The target was an RNA-binding protein from Sphingomonadales, possibly a single domain of a longer chain.

Target sequence: MRVDKFLWFTRLTKTRAMAQAVAAGGHMRIDGRVIDRAHINVAPGNVLSFPLHDRVRVIRIEALPVRRGPAPEARACYSDLSPPPVDGGLAGT

The binder was a nanobody, numbered here sequentially along its chain rather than by an antibody scheme.

Starting sequence: QVQLQESGGGLVAAGGSLRLSCAASGNTDPLFLMGWYRQAPGKERELVASIIYDFSPIYADSVKGRFTISRDNAKNTVYLAMASLKPEDTAVYYCAAIRVKDVTSGYLSVSSMNYWGQGTQVTVSS

Predicted structure:
Amino acid sequence: MRVDKFLWFTRLTKTRAMAQAVAAGGHMRIDGRVIDRAHINVAPGNVLSFPLHDRVRVIRIEALPVRRGPAPEARACYSDLSPPPVDGGLAGT
Amino acid sequence: QVQLQESGGGLVAAGGSLRLSCAASGNTDPLFLMGWYRQAPGKERELVASIIYDFSPIYADSVKGRFTISRDNAKNTVYLAMASLKPEDTAVYYCAAIRVKDVTSGYLSVSSMNYWGQGTQVTVSS
């Protein structure tokens, strides 16, 4: 499944254009490897790391979505490993 | 196997500067996170700064604006530029890393680090 389609179907991005920009922007890593093309394929078990809206998102793919479905269906497709914002924690910029 | 080797610690007067370096060797897997932690006498080890690949760094509030972390991914090396040093910064500074295959929720915690350096002493005199 194309990584840009994955980002859009799972609601990790609000728009299809943002999914394409994130995937092609040269800052996304799949299992630590930098990608610069939105059509690169992903699979369950891959770890995606990418900047989005002044945050670093880190997710592990659990399943590939078949559509841009409701939020619960979308969230079932990945594990969110990103740190939550915590005032007592160590937050950067 | 990954080995982390710190350098650059020492004794410095308050208001002074130091630059710590940590090189990773023996590693064949991508390192997801490299970071600096410190432990003062009688205290728990705490995060100072961390960086994921080439993304925006994360800093402890106590060092923001004074310390700068940077990373050279081609050399698997992380640096900590420390300026405006205070006696409260006196501690053993440890380099730490996580491999991408081992990343989990809470990966900034001390317990989530896969690899630690031996530590380098930083002493800031008043």

The site combined a strand surface, including target V47, S49, P51, V56 and V58, with loops around target R29 to G32 and L81 to P83. The nanobody approached it with all three CDRs. All structures were models, and the effects on binding were predicted by scoring their interfaces, with nothing measured.

## Variant 1: F55Y

Binder F55 in CDR2 lay against target S49, P51 and V56. Its mutation to tyrosine was predicted to be beneficial, and this variant became the current lead. The ring kept those contacts, while Y55 gained hydrogen bonds to the backbone of target H27 and S49 and to the S49 side chain. Binder Y53 lost touch with S49, but the added hydroxyl probably more than compensated by anchoring the ring.

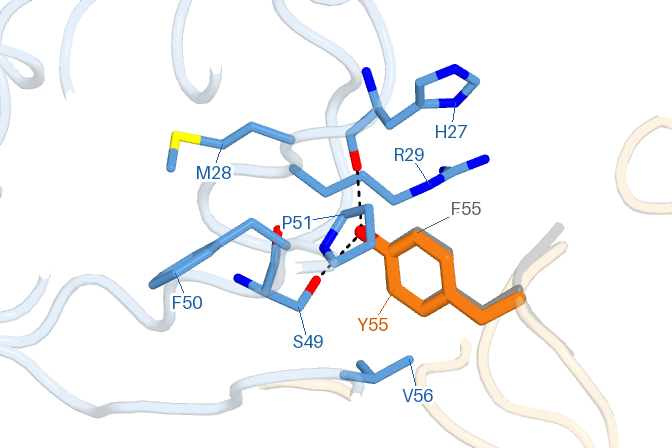
F55Y near target H27, S49, P51 and V56, with the old side chain gray, the new one orange and target residues blue. Only one of the repeated predictions is pictured each time, with dashes for its possible hydrogen bonds; some don't hold up in repeat predictions, and the text doesn't count them.

## Variant 2: Y53W, G106L, Y107L

In the current lead, Y53 in CDR2 rested on target R29 and G32. In CDR3, G106 had no stable partner and Y107 touched target P83. Mutating all three gave a variant that was inferior by the score. W53 kept the old contacts and hydrogen-bonded to target S49, L106 remained unengaged, and L107 still met P83. The binder moved, drawing its I52 and I58 onto P83 and its V103 from target V47 to L81. No single mutation could be blamed.

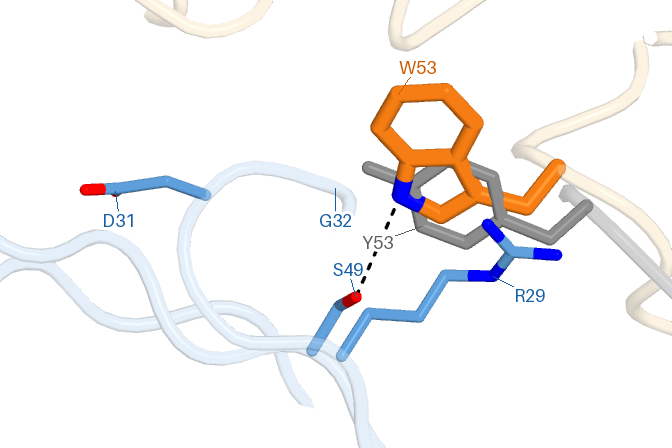
Y53W beside target R29, G32 and S49.

## Variant 3: Y53D

Y53, whose ring covered target R29 and G32, was changed alone to aspartate. The mutation was predicted to be strongly deleterious, and the complex could not be modelled reliably. A short carboxylate presumably could not replace a broad ring lying over an arginine and a glycine.

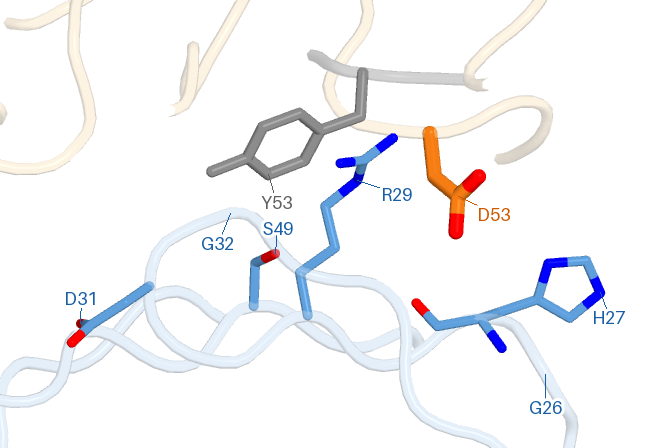
Y53D with target R29, D31, G32 and S49.

## Variant 4: Y55L

Leucine replaced Y55, which hydrogen-bonded to target H27 and S49 and lay against S49, P51 and V56. By the score, this variant was far inferior. L55 reached only V56, and the binder settled differently, with its I52 on target P83 and its Y107 bonded to the backbone of target L81. Hydrophobicity alone seemed insufficient without the ring and hydroxyl.

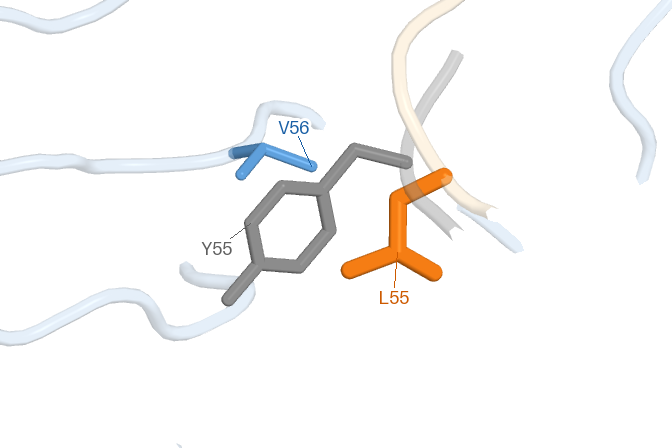
Y55L near target V56, with the old binder superposed on the new pose.

## Variant 5: Y53E

Glutamate was tried in place of Y53, the partner of target R29 and G32. The predicted effect was strongly deleterious. In an altered pose, E53 touched R29 and hydrogen-bonded to target S49, but it left G32 and formed no salt bridge. The flat aromatic surface was probably worth more here than a charge complementary to R29.

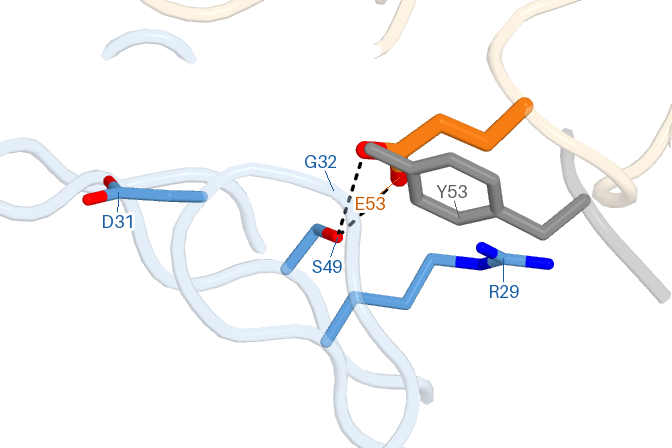
Y53E beside target R29, G32 and S49.

## Variant 6: D54Y

Binder D54 in CDR2 formed a salt bridge with target R29. Changing it to tyrosine proved far inferior by the score. Y54 only grazed target G26, H27, R29 and V34, and Y55 lost its bond to the S49 side chain as the binder moved. New contacts from binder I52, Y53 and I58 apparently could not offset the missing charge pair.

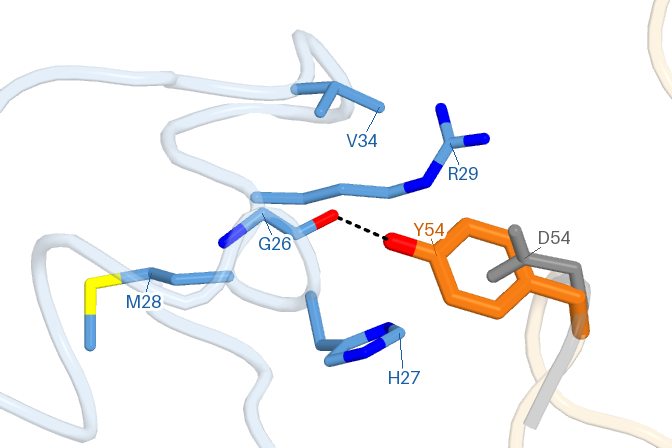
D54Y among target G26, H27, R29 and V34.

## Variant 7: Y55W, S105T, Y107H

These mutations replaced Y55, with its hydrogen bonds to target H27 and S49, along with S105 on target L81 and Y107 on target P83. Together they were predicted to be deleterious. W55 spread over target S49, F50, P51 and V56 but made none of the tyrosine's hydrogen bonds. T105 brushed target D80 and L81, H107 stayed on P83, and the pose changed. The lost hydroxyl at 55 was a plausible cause, though it was not isolated.

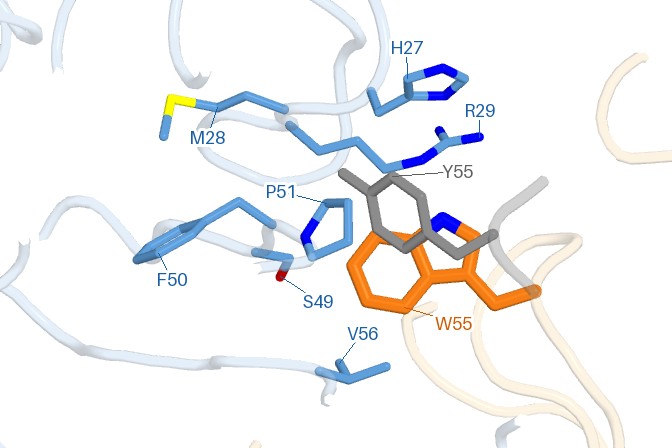
Y55W near target H27, S49, F50, P51 and V56.

## Variant 8: V100K

V100 in CDR3 sat against target D31 and V47, and lysine was put in its place. This was predicted to be strongly deleterious. K100 formed a salt bridge with D31 but gave up V47. As the binder repositioned, its Y53 left target R29, and its Y55 lost target P51 and the bond to H27. The new charge pair seemed to come at the expense of the CDR2 fit.

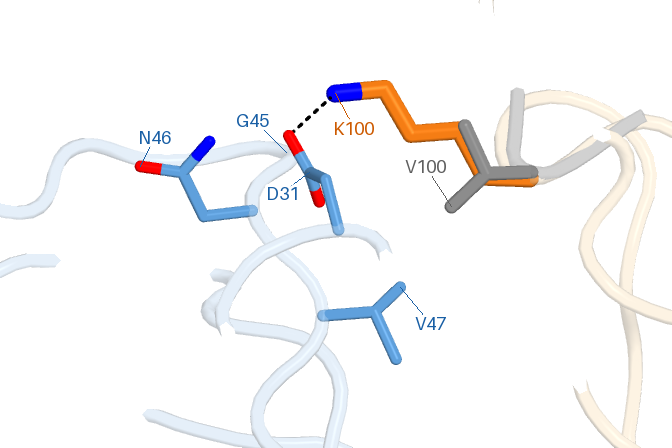
V100K near target D31 and V47, with the old binder superposed on the new pose.

## Variant 9: D54L

Leucine was substituted for D54, the salt-bridge partner of target R29. The variant was far inferior by the score. L54 found no lasting contact, and the binder shifted. With both an aromatic and an aliphatic replacement faring badly, the negative charge was probably what mattered.

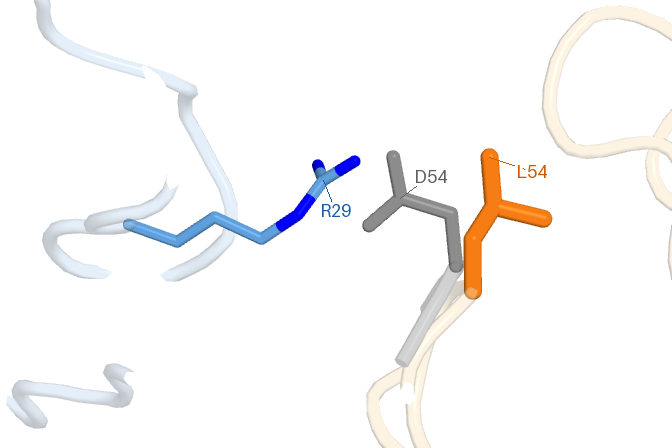
D54L beside target R29.

## Variant 10: Y53L, Y55F, V100Y

This variant altered Y53 on target R29 and G32, Y55 at target H27, S49, P51 and V56, and V100 on target D31 and V47. The combination was predicted to be strongly deleterious. In a changed pose, L53 retained only R29 and F55 only V56, while Y100 added G32 to the valine's contacts. The thinner CDR2 interface was a likely cause, but the mutations could not be separated.

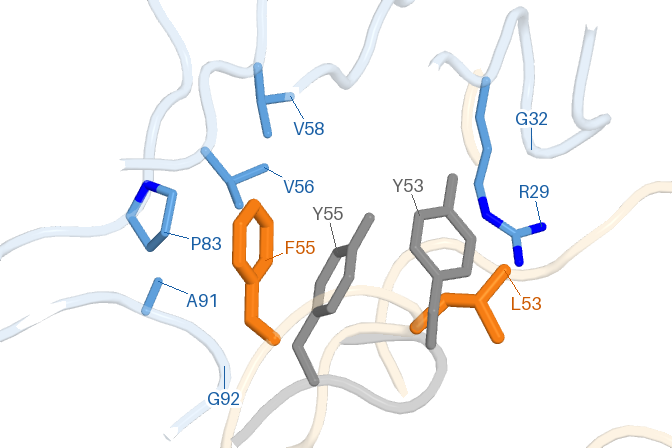
Y55F and Y53L with target R29, G32 and V56, the old binder superposed on the new pose.

## Variant 11: Y107P

Y107 in CDR3 touched only target P83. Proline at this position was superior by the score, and the variant became the current lead, carrying F55Y and Y107P. P107 lay along target L81, S82 and P83. The binder adjusted so that its I52 and I58 met P83 and its Y53 regained target S49. Y55 lost the bond to the S49 side chain but kept its backbone bonds. The compact, rigid proline may have let the target loop nestle closer.

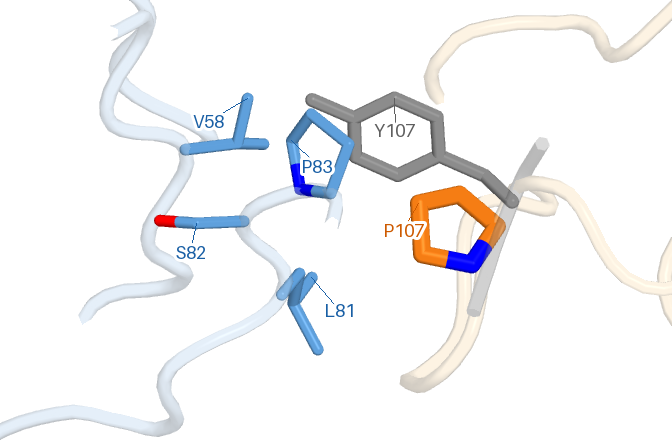
Y107P against target L81, S82 and P83.

## Variant 12: Y55F, D102Y, N114H

Y55, bonded to the backbone of target H27 and S49, was returned to phenylalanine, while D102 and N114 in CDR3, neither in stable contact, became tyrosine and histidine. The set was predicted to be strongly deleterious, and no dependable binding mode emerged. Removing the hydroxyl probably contributed, given variant 1, but the CDR3 mutations may also have disturbed their loop.

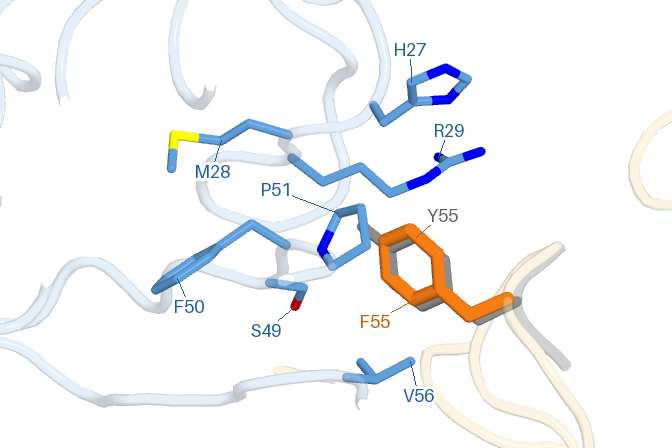
Y55F with target H27, S49, P51 and V56.

## Variant 13: T104D, P107F, L108Q

In CDR3, T104 skimmed target L81, P107 followed target L81 to P83, and L108 rested on target P83 and P84. Replacing the three was inferior by the score. D104 only grazed target R60 and L81, F107 held P83 alone, and Q108 scarcely reached P83. Binder Y55 recovered its bond to the target S49 side chain, while Y53 left that residue. Reduced nonpolar contact with the proline-rich loop was the likely cost.

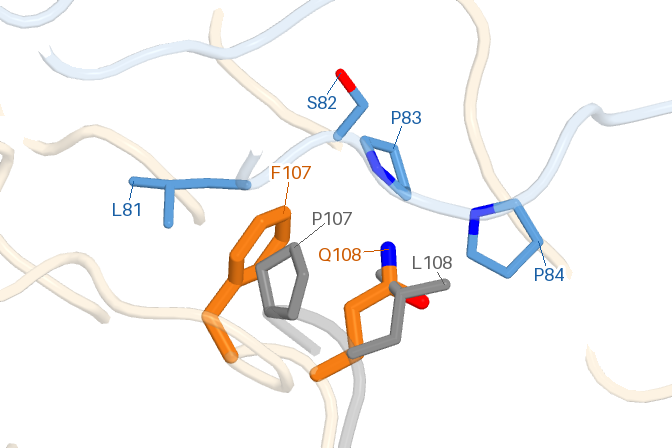
P107F and L108Q along target L81, S82, P83 and P84.

## Variant 14: F32L

F32 in CDR1, which leaned on target V58, was changed to leucine. The mutation was predicted to be neutral, so it was not kept. L32 still met V58. In a shifted pose, binder I52 gained target V56 and V58, and Y53 bonded to the backbone of target G32, while binder V103 lost target V47 and P107 lost S82 and P83. Gains and losses appeared to cancel.

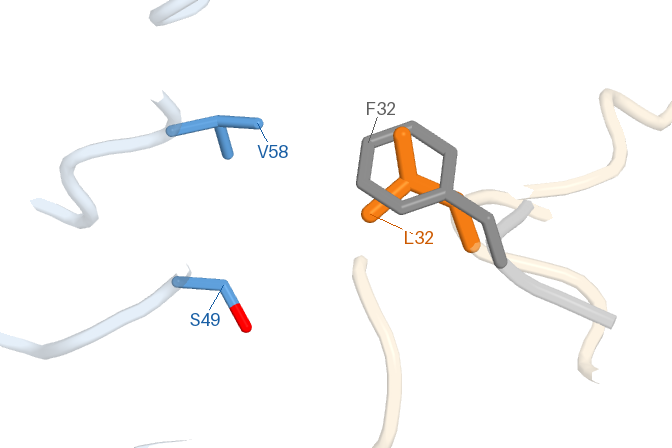
F32L near target S49 and V58.

## Variant 15: S112A

S112 in CDR3 had no stable contact with the target. Alanine there left the score essentially unchanged, and the current lead stood. A112 was equally unengaged, which suggested that this hydroxyl contributed little.

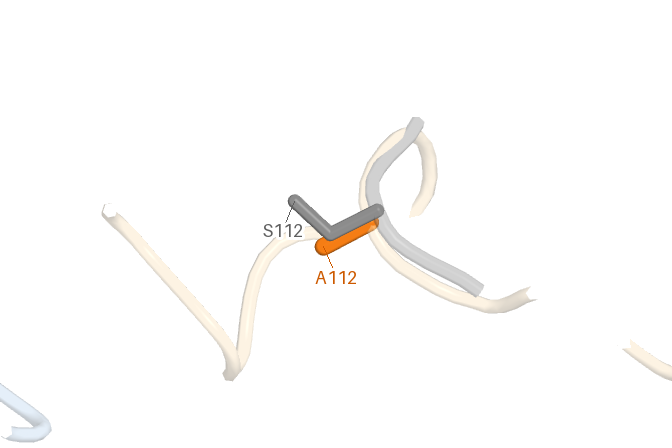
S112A, with no target residue close enough to be drawn.

## Variant 16: Y55E

Glutamate replaced Y55, which bonded to the backbone of target H27 and S49 and covered S49, P51 and V56. The prediction was strongly deleterious, with no trustworthy placement of the binder. Although glutamate can accept hydrogen bonds, it offers neither a donor hydroxyl nor a ring, and its charge probably suited P51 and V56 poorly.

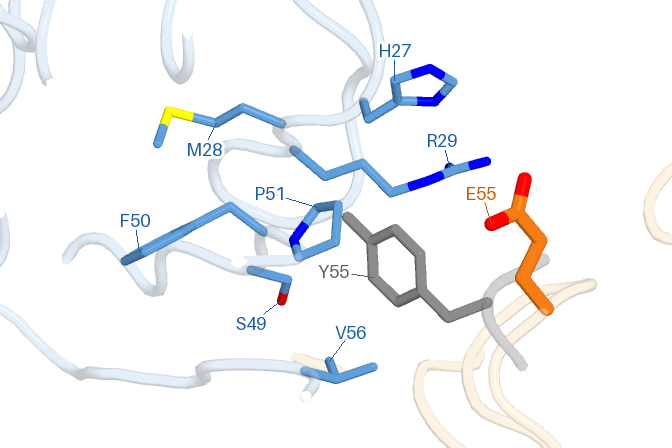
Y55E with target H27, S49, P51 and V56, the variant superposed on the earlier design's pose.

## Variant 17: F32L, R99L, G106N

The mutation of F32, on target V58, was combined with mutations of R99 and G106 in CDR3, neither of which held a target residue. The variant was superior by the score and became the current lead. L32 only brushed target S49 and V58, and L99 and N106 stayed unengaged. Elsewhere, binder I52 gained target V56, and the backbone of binder V103 hydrogen-bonded to target R60. Since F32L alone had been neutral, one or both CDR3 mutations probably contributed, perhaps by shaping the loop, but their own contacts did not explain the gain.

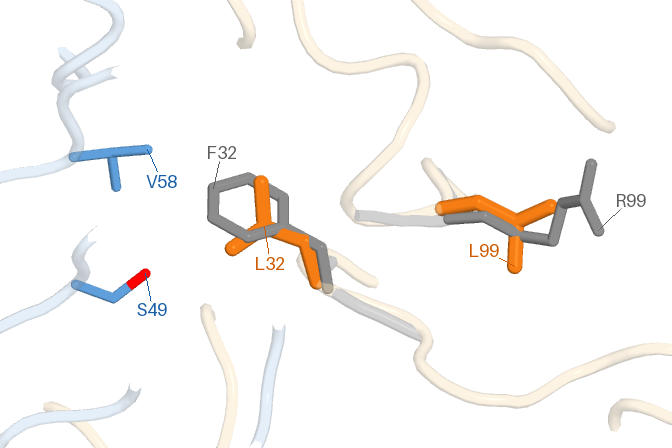
F32L and R99L, with target S49 and V58.

## Variant 18: S105G

S105 in CDR3, in light contact with target L81, was reduced to glycine. This was predicted to be strongly deleterious. G105 had no stable partner, and the binder moved: its P30 left target G32, its I58 left P83, and its V100 left D31. New contacts, such as binder L33 with target P83, did not compensate. The serine's own contact seemed too slight to explain this, so glycine may have loosened the loop.

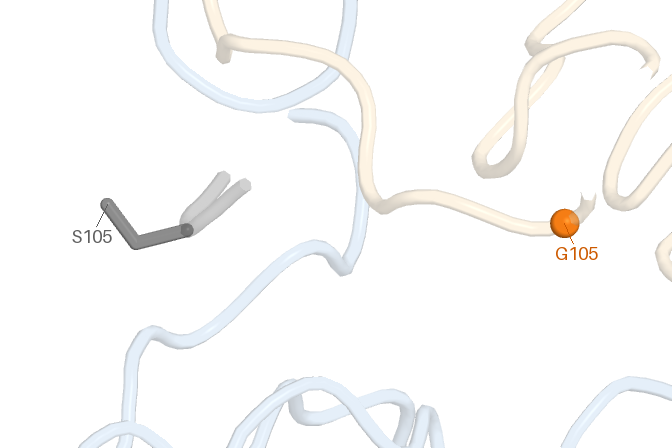
S105G, with the old binder superposed on the new pose and no target residue close enough to be drawn.

## The final design

Variant 17 was the best overall, carrying F32L, F55Y, R99L, G106N and Y107P. It was far superior to the starting design by the score, and its interface was modelled with confidence.

Final sequence: QVQLQESGGGLVAAGGSLRLSCAASGNTDPLLLMGWYRQAPGKERELVASIIYDYSPIYADSVKGRFTISRDNAKNTVYLAMASLKPEDTAVYYCAAILVKDVTSNPLSVSSMNYWGQGTQVTVSS

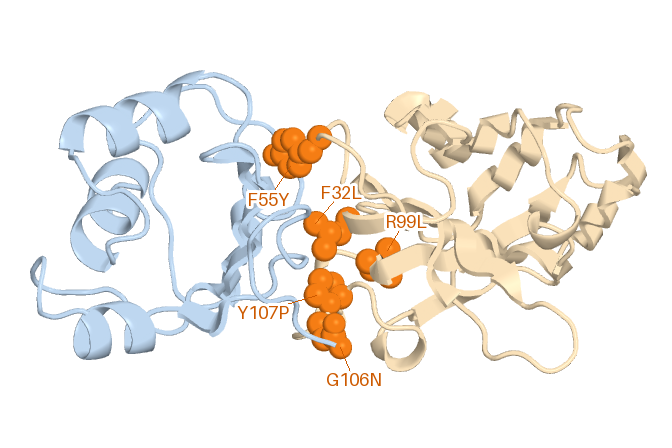
The final complex, with the target pale blue, the binder pale orange and side chains that differ from the start as orange spheres.

## What the predictions favored

In the models, binder positions 53 to 55 carried much of the interface. The predictions favored tyrosine at 53 over target R29 and G32, and aspartate at 54 paired with R29. At 55 they favored tyrosine, with its ring on target P51 and V56 and its hydroxyl within reach of the H27 and S49 backbone.

Nonpolar side chains supplied most of the remainder. Binder V100 and V103 covered target V47, while I52, I58, P107 and L108 gathered around target P83, with proline preferred at 107. Position 32 tolerated leucine and 112 tolerated alanine. L99 and N106 were supported only as a set with L32.

The predictions argued against acids at binder 53 or 55, leucine at 55, loss of the charge at 54, and glycine at 105. They also disfavored lysine at 100, where a new salt bridge came with the loss of established contacts.